# Antibody substitutions against a MerR-type helix-turn-helix protein

The target was an HTH merR-type domain-containing protein from Candidatus Roizmanbacteria.

Target sequence: MSDKPKNQPSVSLDNLPDLMTIKEVSHLLRVSPLTIKRWGKKGKLPAIRINSRGDRRYKKEVILRLLGEEKKEE

Starting Fv, with heavy (HC) and light (LC) chains each numbered sequentially: VH: QVQLVQSGSELKKPGASVKVSCKASGYTFKNYEMHWVRQAPGQGLEWMGWIFVENGKTTYADDFKGRFVFSLDTSVSTAYLQISSLKAEDTAVYYCARENERIGTVAYWGQGTLVTVSS VL: DIVMTQSPLSLPVTPGEPASISCKSSQSLYDDDADENLLAWYLQKPGQSPQLLIYWASNRASGVPDRFSGSGSGTDFTLKISRVEAEDVGVYYCKQFQDLQAFGQGTKLEIK

The two are predicted to dock like this:
């Protein structure tokens, strides 16, 4: 029974991997994976496809840029 | 707070054109999409499609490919729906809407714009 | 294109009674990346814009009373109101929000 309230991600931006999964991006930016996929389609957040299944990875530098923009909105 | 404020009602004749505006505030306009939804009098909601603001890419539902055009003026944070060659059956309330980014479905709605097309 | 079918289309209810609305999709609404069913419920009260009630089939939107609940998965979904109140009058829509999106036809809830 692990019911820790919304305390999932690592706390340091310096601990982020160079290539992040869609779930890691979703938690960091607090947006749905659907939004992230739609951002990929429009070129806002390009994904790197890493296998035959087409699994998505995201460059940390692009994520950090979006995080700065999200803070200004919020 | 996110707000979507639409232009006022329109009365048009068949064959004319109309341009409905949706002015956005409370967020960075270019970072989001805008949906359009139609509701004919006494009828249900119909998803018309969306426009991605940053690059202007559009997606239209099949029934709305043709006379319906989404556009933007990012300098005034405004999305537009233009309907050309108006028909009586275009009489409807037209809504703009934006997704909640945590959820992935529309959650913020304009107040709607009634377009009446009558001869 | 995913077709959304609601039933019933008209739902007269006595205040205090439960109500149940069905929504069926022509294809599964489960999304692997979200690990959620991409189904929402909206209420449009008379003279108002639609408002989000339920997202991901079963999550209540902020401010929505707990008498509203959603359930289901895949292609079969249900919205329940445990005790209908006068303010619940309006038209209820299910909506799938995968790539192309679509509403159900709507269910008009009326006080009898």
């Amino acid at each position: 029974m692990s019911d820790k309230p919304k305390n999932q991600p690592s706390v340091s931006l310096d601990n982020l991997p160079d290539l992040m999964t869609i779930k890691e991006v979703s938690h960091l930016l607090r947006v749905s994976p659907l939004t992230i996929k739609r951002w990929g389609k429009k070129g806002k957040l390009p994904a790197i496809r890493i296998n035959s299944r087409g699994d998505r990875r995201y460059k940390k530098e692009v994520i950090l840029r979006l995080l700065g923009e999200e803070k200004k909105e919020e | 707070q996110v707000q979507l404020v639409q232009s006022g009602s329109e009365l048009k004749k068949p064959g004319a054109s109309v341009k409905v505006s949706c002015k956005a505030s409370g967020y960075t306009f270019k970072n989001y999409e805008m949906h359009w939804v139609r509701q004919a009098p006494g009828q249900g909601l119909e998803w018309m499609g969306w426009i991605f603001v940053e690059n202007g890419k559009t997606t239209y539902a099949d029934d709305f490919k043709g006379r319906f055009v989404f556009s933007l003026d990012t300098s005034v944070s405004t999305a537009y729906l233009q309907i050309s060659s108006l028909k009586a059956e275009d009489t409807a309330v037209y809504y703009c809407a934006r997704e909640n980014e945590r959820i992935g479905t529309v959650a913020y709605w304009g107040q709607g714009t009634l377009v009446t097309v009558s001869s | 294109d995913i077709v959304m079918t609601q039933s019933p289309l008209s739902l007269p209810v006595t205040p205090g009674e439960p109500a149940s609305i069905s929504c069926k999709s022509s294809q599964s609404l489960y999304d692997d990346d979200a690990d959620e069913n991409l189904l929402a419920w909206y209420l449009q009260k008379p003279g108002q814009s639609p408002q989000l009630l339920i997202y991901w089939a079963s999550n209540r939107a902020s401010g929505v009373p707990d008498r509203f609940s959603g359930s289901g998965s895949g292609t079969d979904f249900t919205l329940k109101i445990s005790r209908v109140e006068a303010e619940d009058v309006g038209v209820y829509y299910c909506k799938q929000f995968q790539d192309l999106q679509a509403f159900g036809q709507g269910t008009k809830l009326e006080i009898k």

All structures and binding effects described here were predicted by computation, not measured.

## CDR-L1 and the heavy-chain loops

The first mutant, HC Glu54Asn with LC Asp33Glu, reduced predicted binding relative to the starting design, our initial reference. HC Glu54 had only grazed target Lys42 and Lys44, whereas LC Asp33 formed salt bridges with target Lys37 and Arg56. The mutant could not be placed reliably, leaving the cause unresolved.

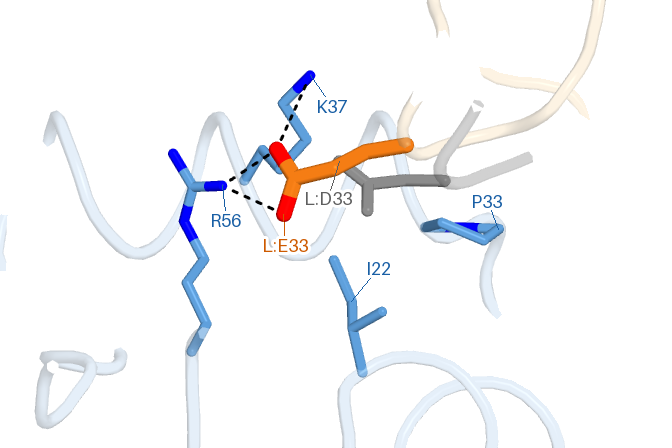
LC Asp33Glu near target Lys37 and Arg56, with the old side chain gray, the new one orange and target residues blue. Throughout, dashed lines are the polar contacts of just the one model drawn; the discussion ignores those that don't recur across predictions.

The sequence containing HC Asn55Asp and LC Asp33Tyr was predicted to bind far more loosely. HC Asn55 had hydrogen-bonded to the backbone of target Lys42, and aspartate lacks its side-chain donor. Tyrosine also removed the charge behind both LC Asp33 salt bridges, though no dependable model confirmed either explanation.

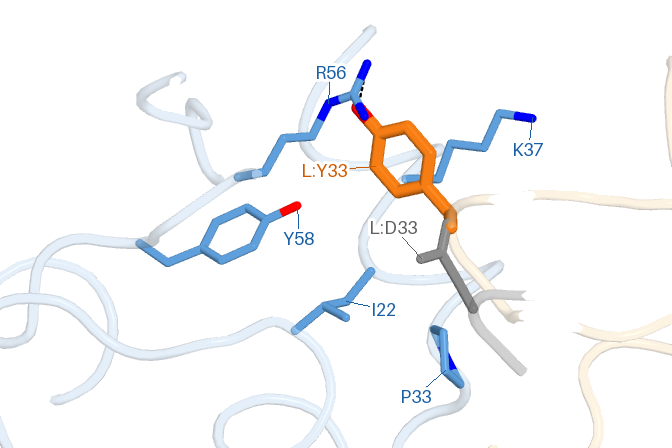
LC Asp33Tyr with target Pro33, Lys37, Arg56 and Tyr58.

The HC Ile103Ser substitution lowered predicted affinity. This CDR-H3 isoleucine had merely brushed target Ser32 and Leu34, and the mutant's placement was uncertain, so contacts did not explain the loss.

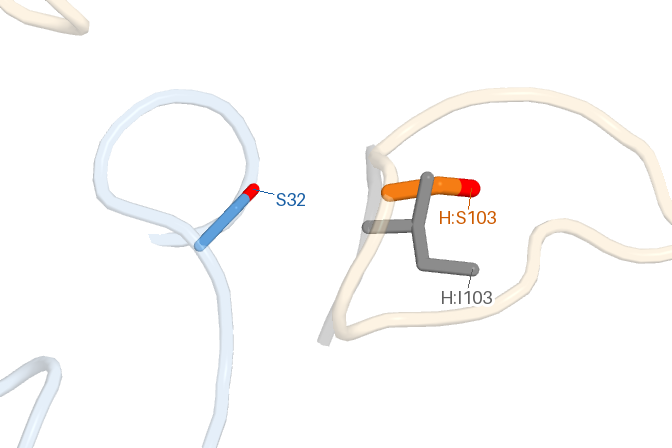
HC Ile103Ser beside target Ser32.

Pairing HC Tyr32Phe with HC Asn55Asp weakened modelled binding. HC Tyr32 had no consistent partner, making the Asn55 bond to the target Lys42 backbone the likelier casualty, although no reliable complex emerged.

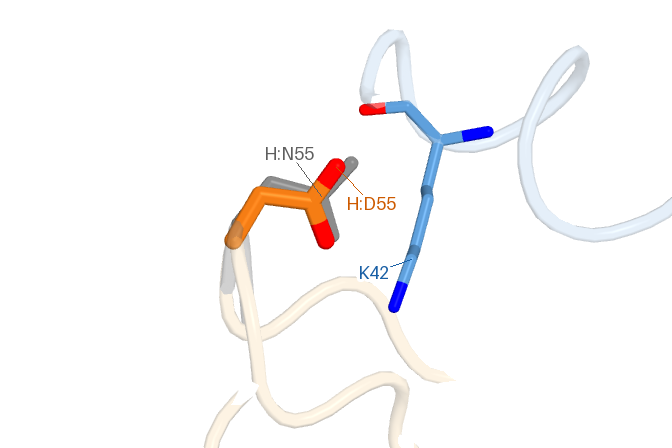
HC Asn55Asp near target Lys42, with the mutant superimposed on the reference pose.

The mutant carrying LC Asp33Phe and LC Phe97Tyr was expected to bind less tightly. LC Phe97 had rested against target Leu34, its backbone hydrogen-bonded to target Arg38. A hydroxyl might suit that greasy contact poorly, or a ring might fit badly at LC 33; the uncertain model could not distinguish these.

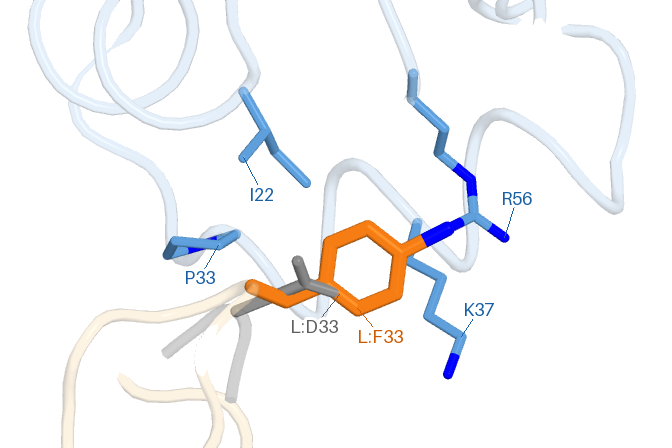
LC Asp33Phe with target Ile22, Pro33, Lys37 and Arg56.

Together, HC Phe52Asp and LC Asp99Trp reduced predicted affinity. The HC Phe52 ring had lain against target Arg38 and Lys42, while LC Asp99 paired with target Lys41. The mutant had no trustworthy pose, but it probably sacrificed both a packing surface and a salt bridge.

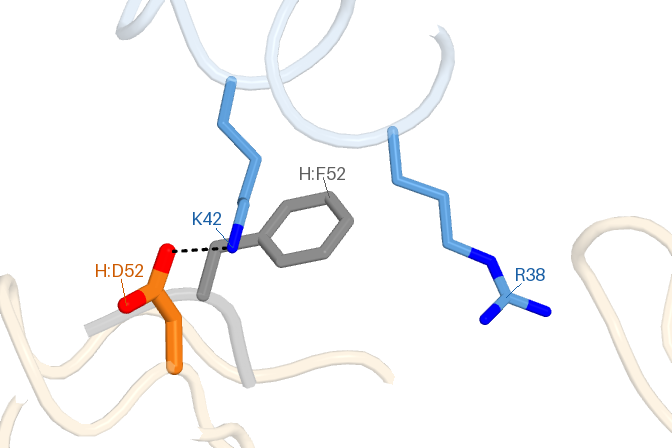
HC Phe52Asp with target Arg38 and Lys42.

## The basic helix and its flanks

Combining HC Tyr32His with LC Asp33Val improved predicted binding. The histidine packed against and hydrogen-bonded to target Glu73, where tyrosine had made no lasting contact. Valine gave up both salt bridges but kept the packing on target Lys37 and added target Pro33, suggesting that a compact hydrophobe suited this spot.

Elsewhere, HC Lys57 gained a hydrogen bond to the target Lys41 backbone, and HC Glu101 packed on target Thr35. Neither substitution could be credited alone, and both passed into the new reference.

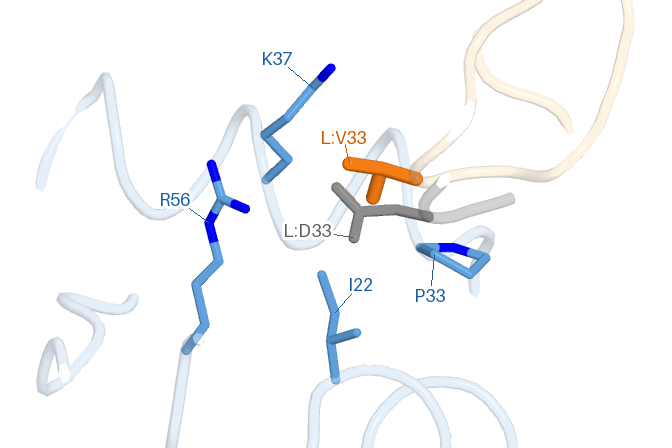
LC Asp33Val with target Ile22, Pro33, Lys37 and Arg56.

The sequence containing LC Asp31Ala bound far more loosely in the prediction, with no settled pose. LC Asp31 had formed a salt bridge with target Lys37. With LC Asp33 gone, alanine presumably left that lysine without an acidic partner.

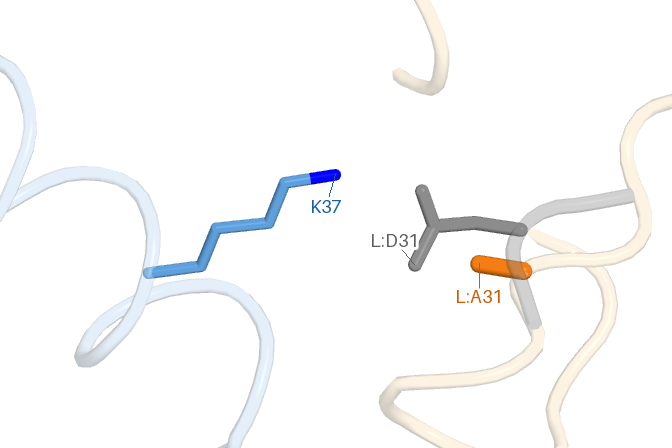
LC Asp31Ala beside target Lys37.

The HC Phe52Asp and HC Arg102Asp substitutions sharply reduced computed affinity. In this reference, HC Phe52 packed on target Trp39, Lys42 and Lys44, and HC Arg102 on target Arg30. The mutant was not confidently placed, but short carboxylates probably could not replace those broad surfaces, even beside basic residues.

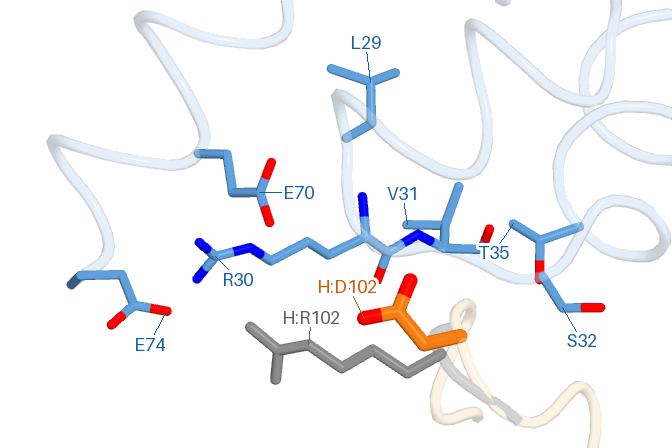
HC Arg102Asp near target Arg30, Val31 and Ser32, with the mutant superimposed on the reference pose.

LC Asp31Asn greatly weakened predicted binding, again without a reliable complex. Asparagine retains aspartate's size and can hydrogen-bond, but cannot form the salt bridge to target Lys37. Taken with the alanine result, this pointed to the charge itself as what mattered.

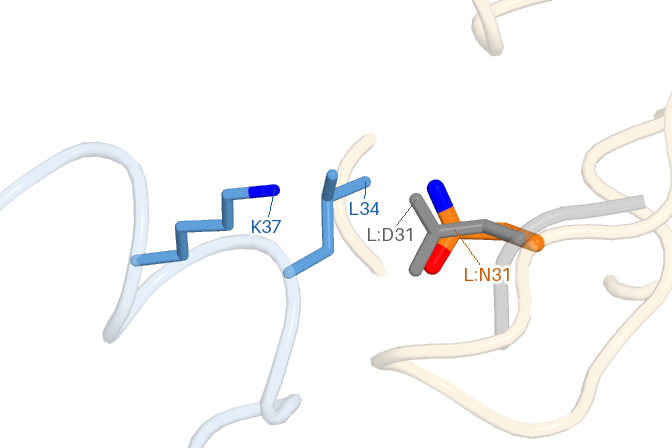
LC Asp31Asn with target Leu34 and Lys37.

## CDR-H1 and CDR-H2

The mutant with HC Tyr27Trp and HC Asn55Asp was predicted to bind more loosely. Tryptophan lost the tyrosine's faint contact with target Glu73, and aspartate only skimmed target Lys42, without the backbone hydrogen bond. That fitted a need for a donor at HC 55, though this substitution was never tested alone.

HC Asn31 gained a hydrogen bond to target Lys44, but three other links disappeared: HC Lys30 to target Glu69, HC His32 to target Glu73, and HC Lys57 to the target Lys41 backbone.

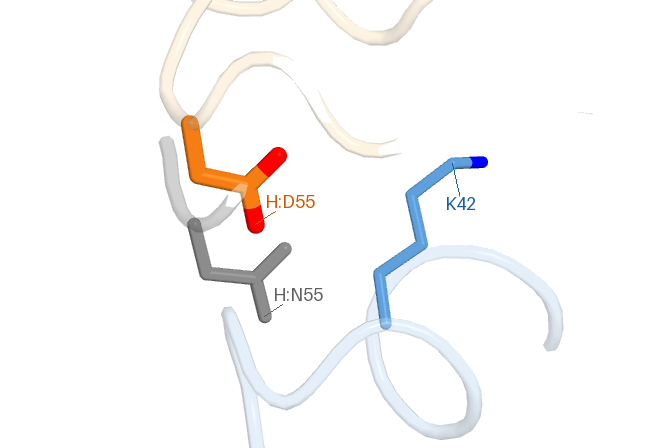
HC Asn55Asp beside target Lys42.

HC Phe52Tyr with LC Ala34Thr lowered modelled affinity. Threonine packed on target Pro33 and Leu34, which alanine had scarcely reached. Tyrosine kept target Lys42 and Lys44 but lost Trp39, and the salt bridge from HC Lys30 to target Glu69 broke. These losses may have outweighed the new packing.

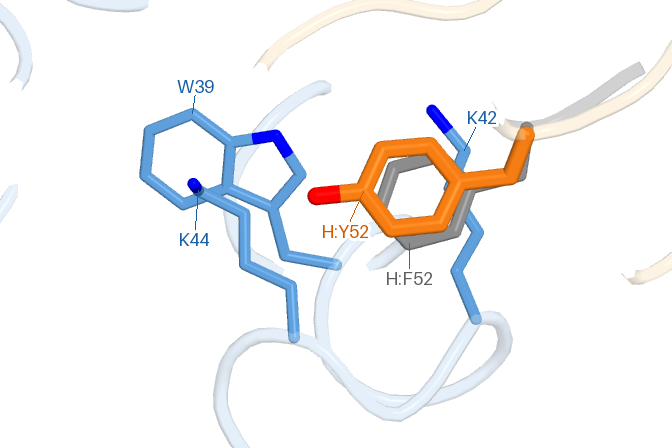
HC Phe52Tyr with target Trp39, Lys42 and Lys44.

Introducing HC Lys30Asn and HC Lys57Trp cut predicted binding severely. HC Lys30 had paired with target Glu69, while HC Lys57 lay along target Lys42 and hydrogen-bonded to the target Lys41 backbone. Neither replacement offers lysine's flexible, charged reach, a plausible explanation in the absence of a dependable structure.

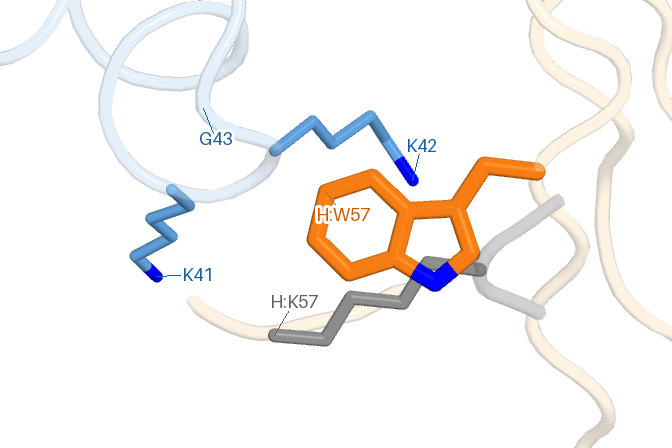
HC Lys57Trp with target Lys41, Lys42 and Gly43.

The sequence containing HC His32Lys was predicted to bind about as tightly as the reference, which was retained. Despite its complementary charge, lysine made no steady contact with target Glu73 or any other residue. The histidine's hydrogen bond and packing there therefore seemed dispensable.

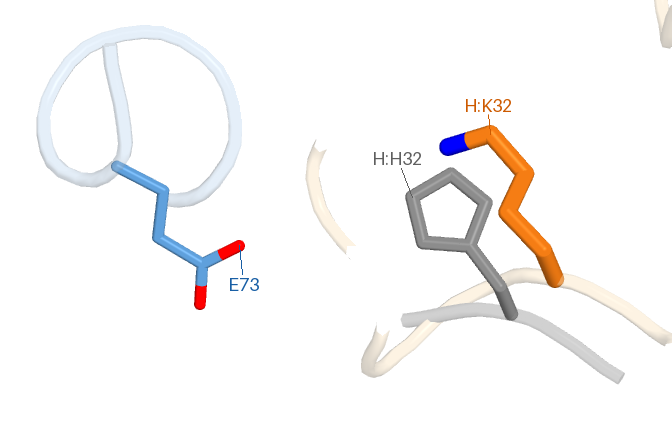
HC His32Lys near target Glu73.

## CDR-H3 and CDR-L3

The HC Ile103His and LC Gln98Gly substitutions enhanced predicted affinity, and both joined the reference. Histidine, like isoleucine, just grazed target Ser32 and Leu34, and glycine preserved the backbone hydrogen bond to target Arg38. HC His32 lost its bond to target Glu73, and HC Glu99 its salt bridge to target Arg38, so contacts did not account for the gain.

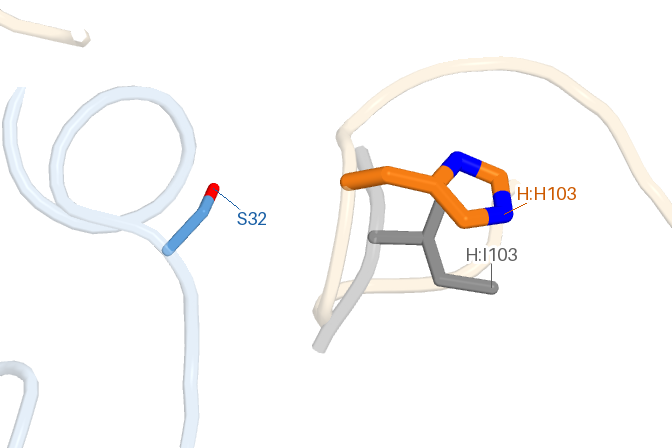
HC Ile103His beside target Ser32.

HC Glu101Leu improved computed binding and was carried forward. Leucine kept the glutamate's backbone hydrogen bonds to target Ser32 and Thr35, and extended its packing from target Val31 to Thr35 and Trp39. The glutamate had formed no salt bridge, so this largely nonpolar patch probably preferred a hydrophobic side chain.

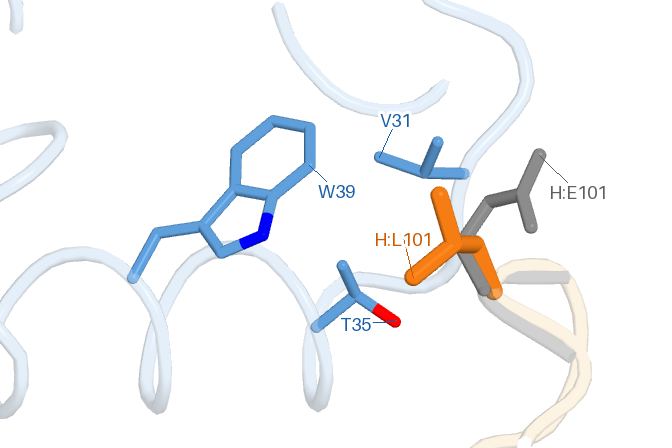
HC Glu101Leu with target Val31, Thr35 and Trp39.

The mutant containing LC Gly98Tyr was predicted to bind much more loosely. Both residues made only marginal contact with target Arg38, but the neighbouring LC Asp99 lost its salt bridge to target Lys41. The bulky ring may have disturbed CDR-L3. New contacts from HC Lys30 to target Glu69 and LC Trp56 to target Ser32 apparently did not compensate.

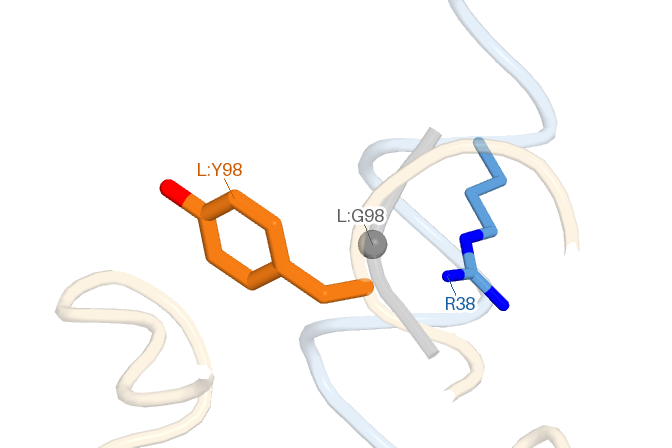
LC Gly98Tyr beside target Arg38.

## The whole interface

The best design carried HC Tyr32His, Glu101Leu and Ile103His, with LC Asp33Val and Gln98Gly. Its interface was modelled confidently, and its predicted binding was far better than that of the starting Fv.

Final sequence: VH: QVQLVQSGSELKKPGASVKVSCKASGYTFKNHEMHWVRQAPGQGLEWMGWIFVENGKTTYADDFKGRFVFSLDTSVSTAYLQISSLKAEDTAVYYCARENLRHGTVAYWGQGTLVTVSS VL: DIVMTQSPLSLPVTPGEPASISCKSSQSLYDDVADENLLAWYLQKPGQSPQLLIYWASNRASGVPDRFSGSGSGTDFTLKISRVEAEDVGVYYCKQFGDLQAFGQGTKLEIK

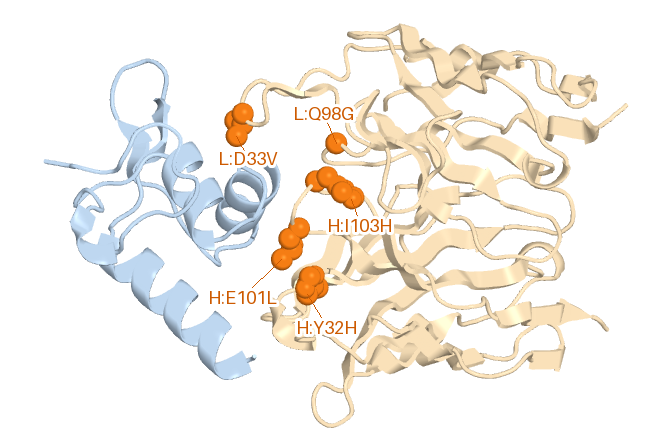
The final complex, with the target pale blue, the Fv pale orange and side chains differing from the start as orange spheres.

The predictions favored acids placed against the target's lysines. LC Asp31 opposite target Lys37 had the clearest support, and LC Asp99 opposite target Lys41 also appeared valuable. In the final model, HC Glu33 and Glu54 additionally paired with target Lys42 and Lys44.

They also favored nonpolar packing: leucine at HC 101 against target Val31, Thr35 and Trp39, and, on evidence from paired substitutions, valine at LC 33 against target Pro33 and Lys37 and phenylalanine at HC 52 against target Lys42 and Lys44. LC Leu38 and Phe97 covered target Leu34. Backbone hydrogen bonds from HC Leu101 held target Ser32 and Thr35, while those from HC Gly104 and LC Phe97 held target Arg38.

What the predictions discouraged was neutralizing LC 31, shrinking HC 103 to serine, or putting a bulky ring at LC 98, where glycine served well. Aromatics at LC 33 and aspartate at HC 52, 55 or 102 also fared poorly, though always alongside another substitution. Basic as this surface was, added acids appeared a poor trade wherever they displaced packing or a hydrogen-bond donor.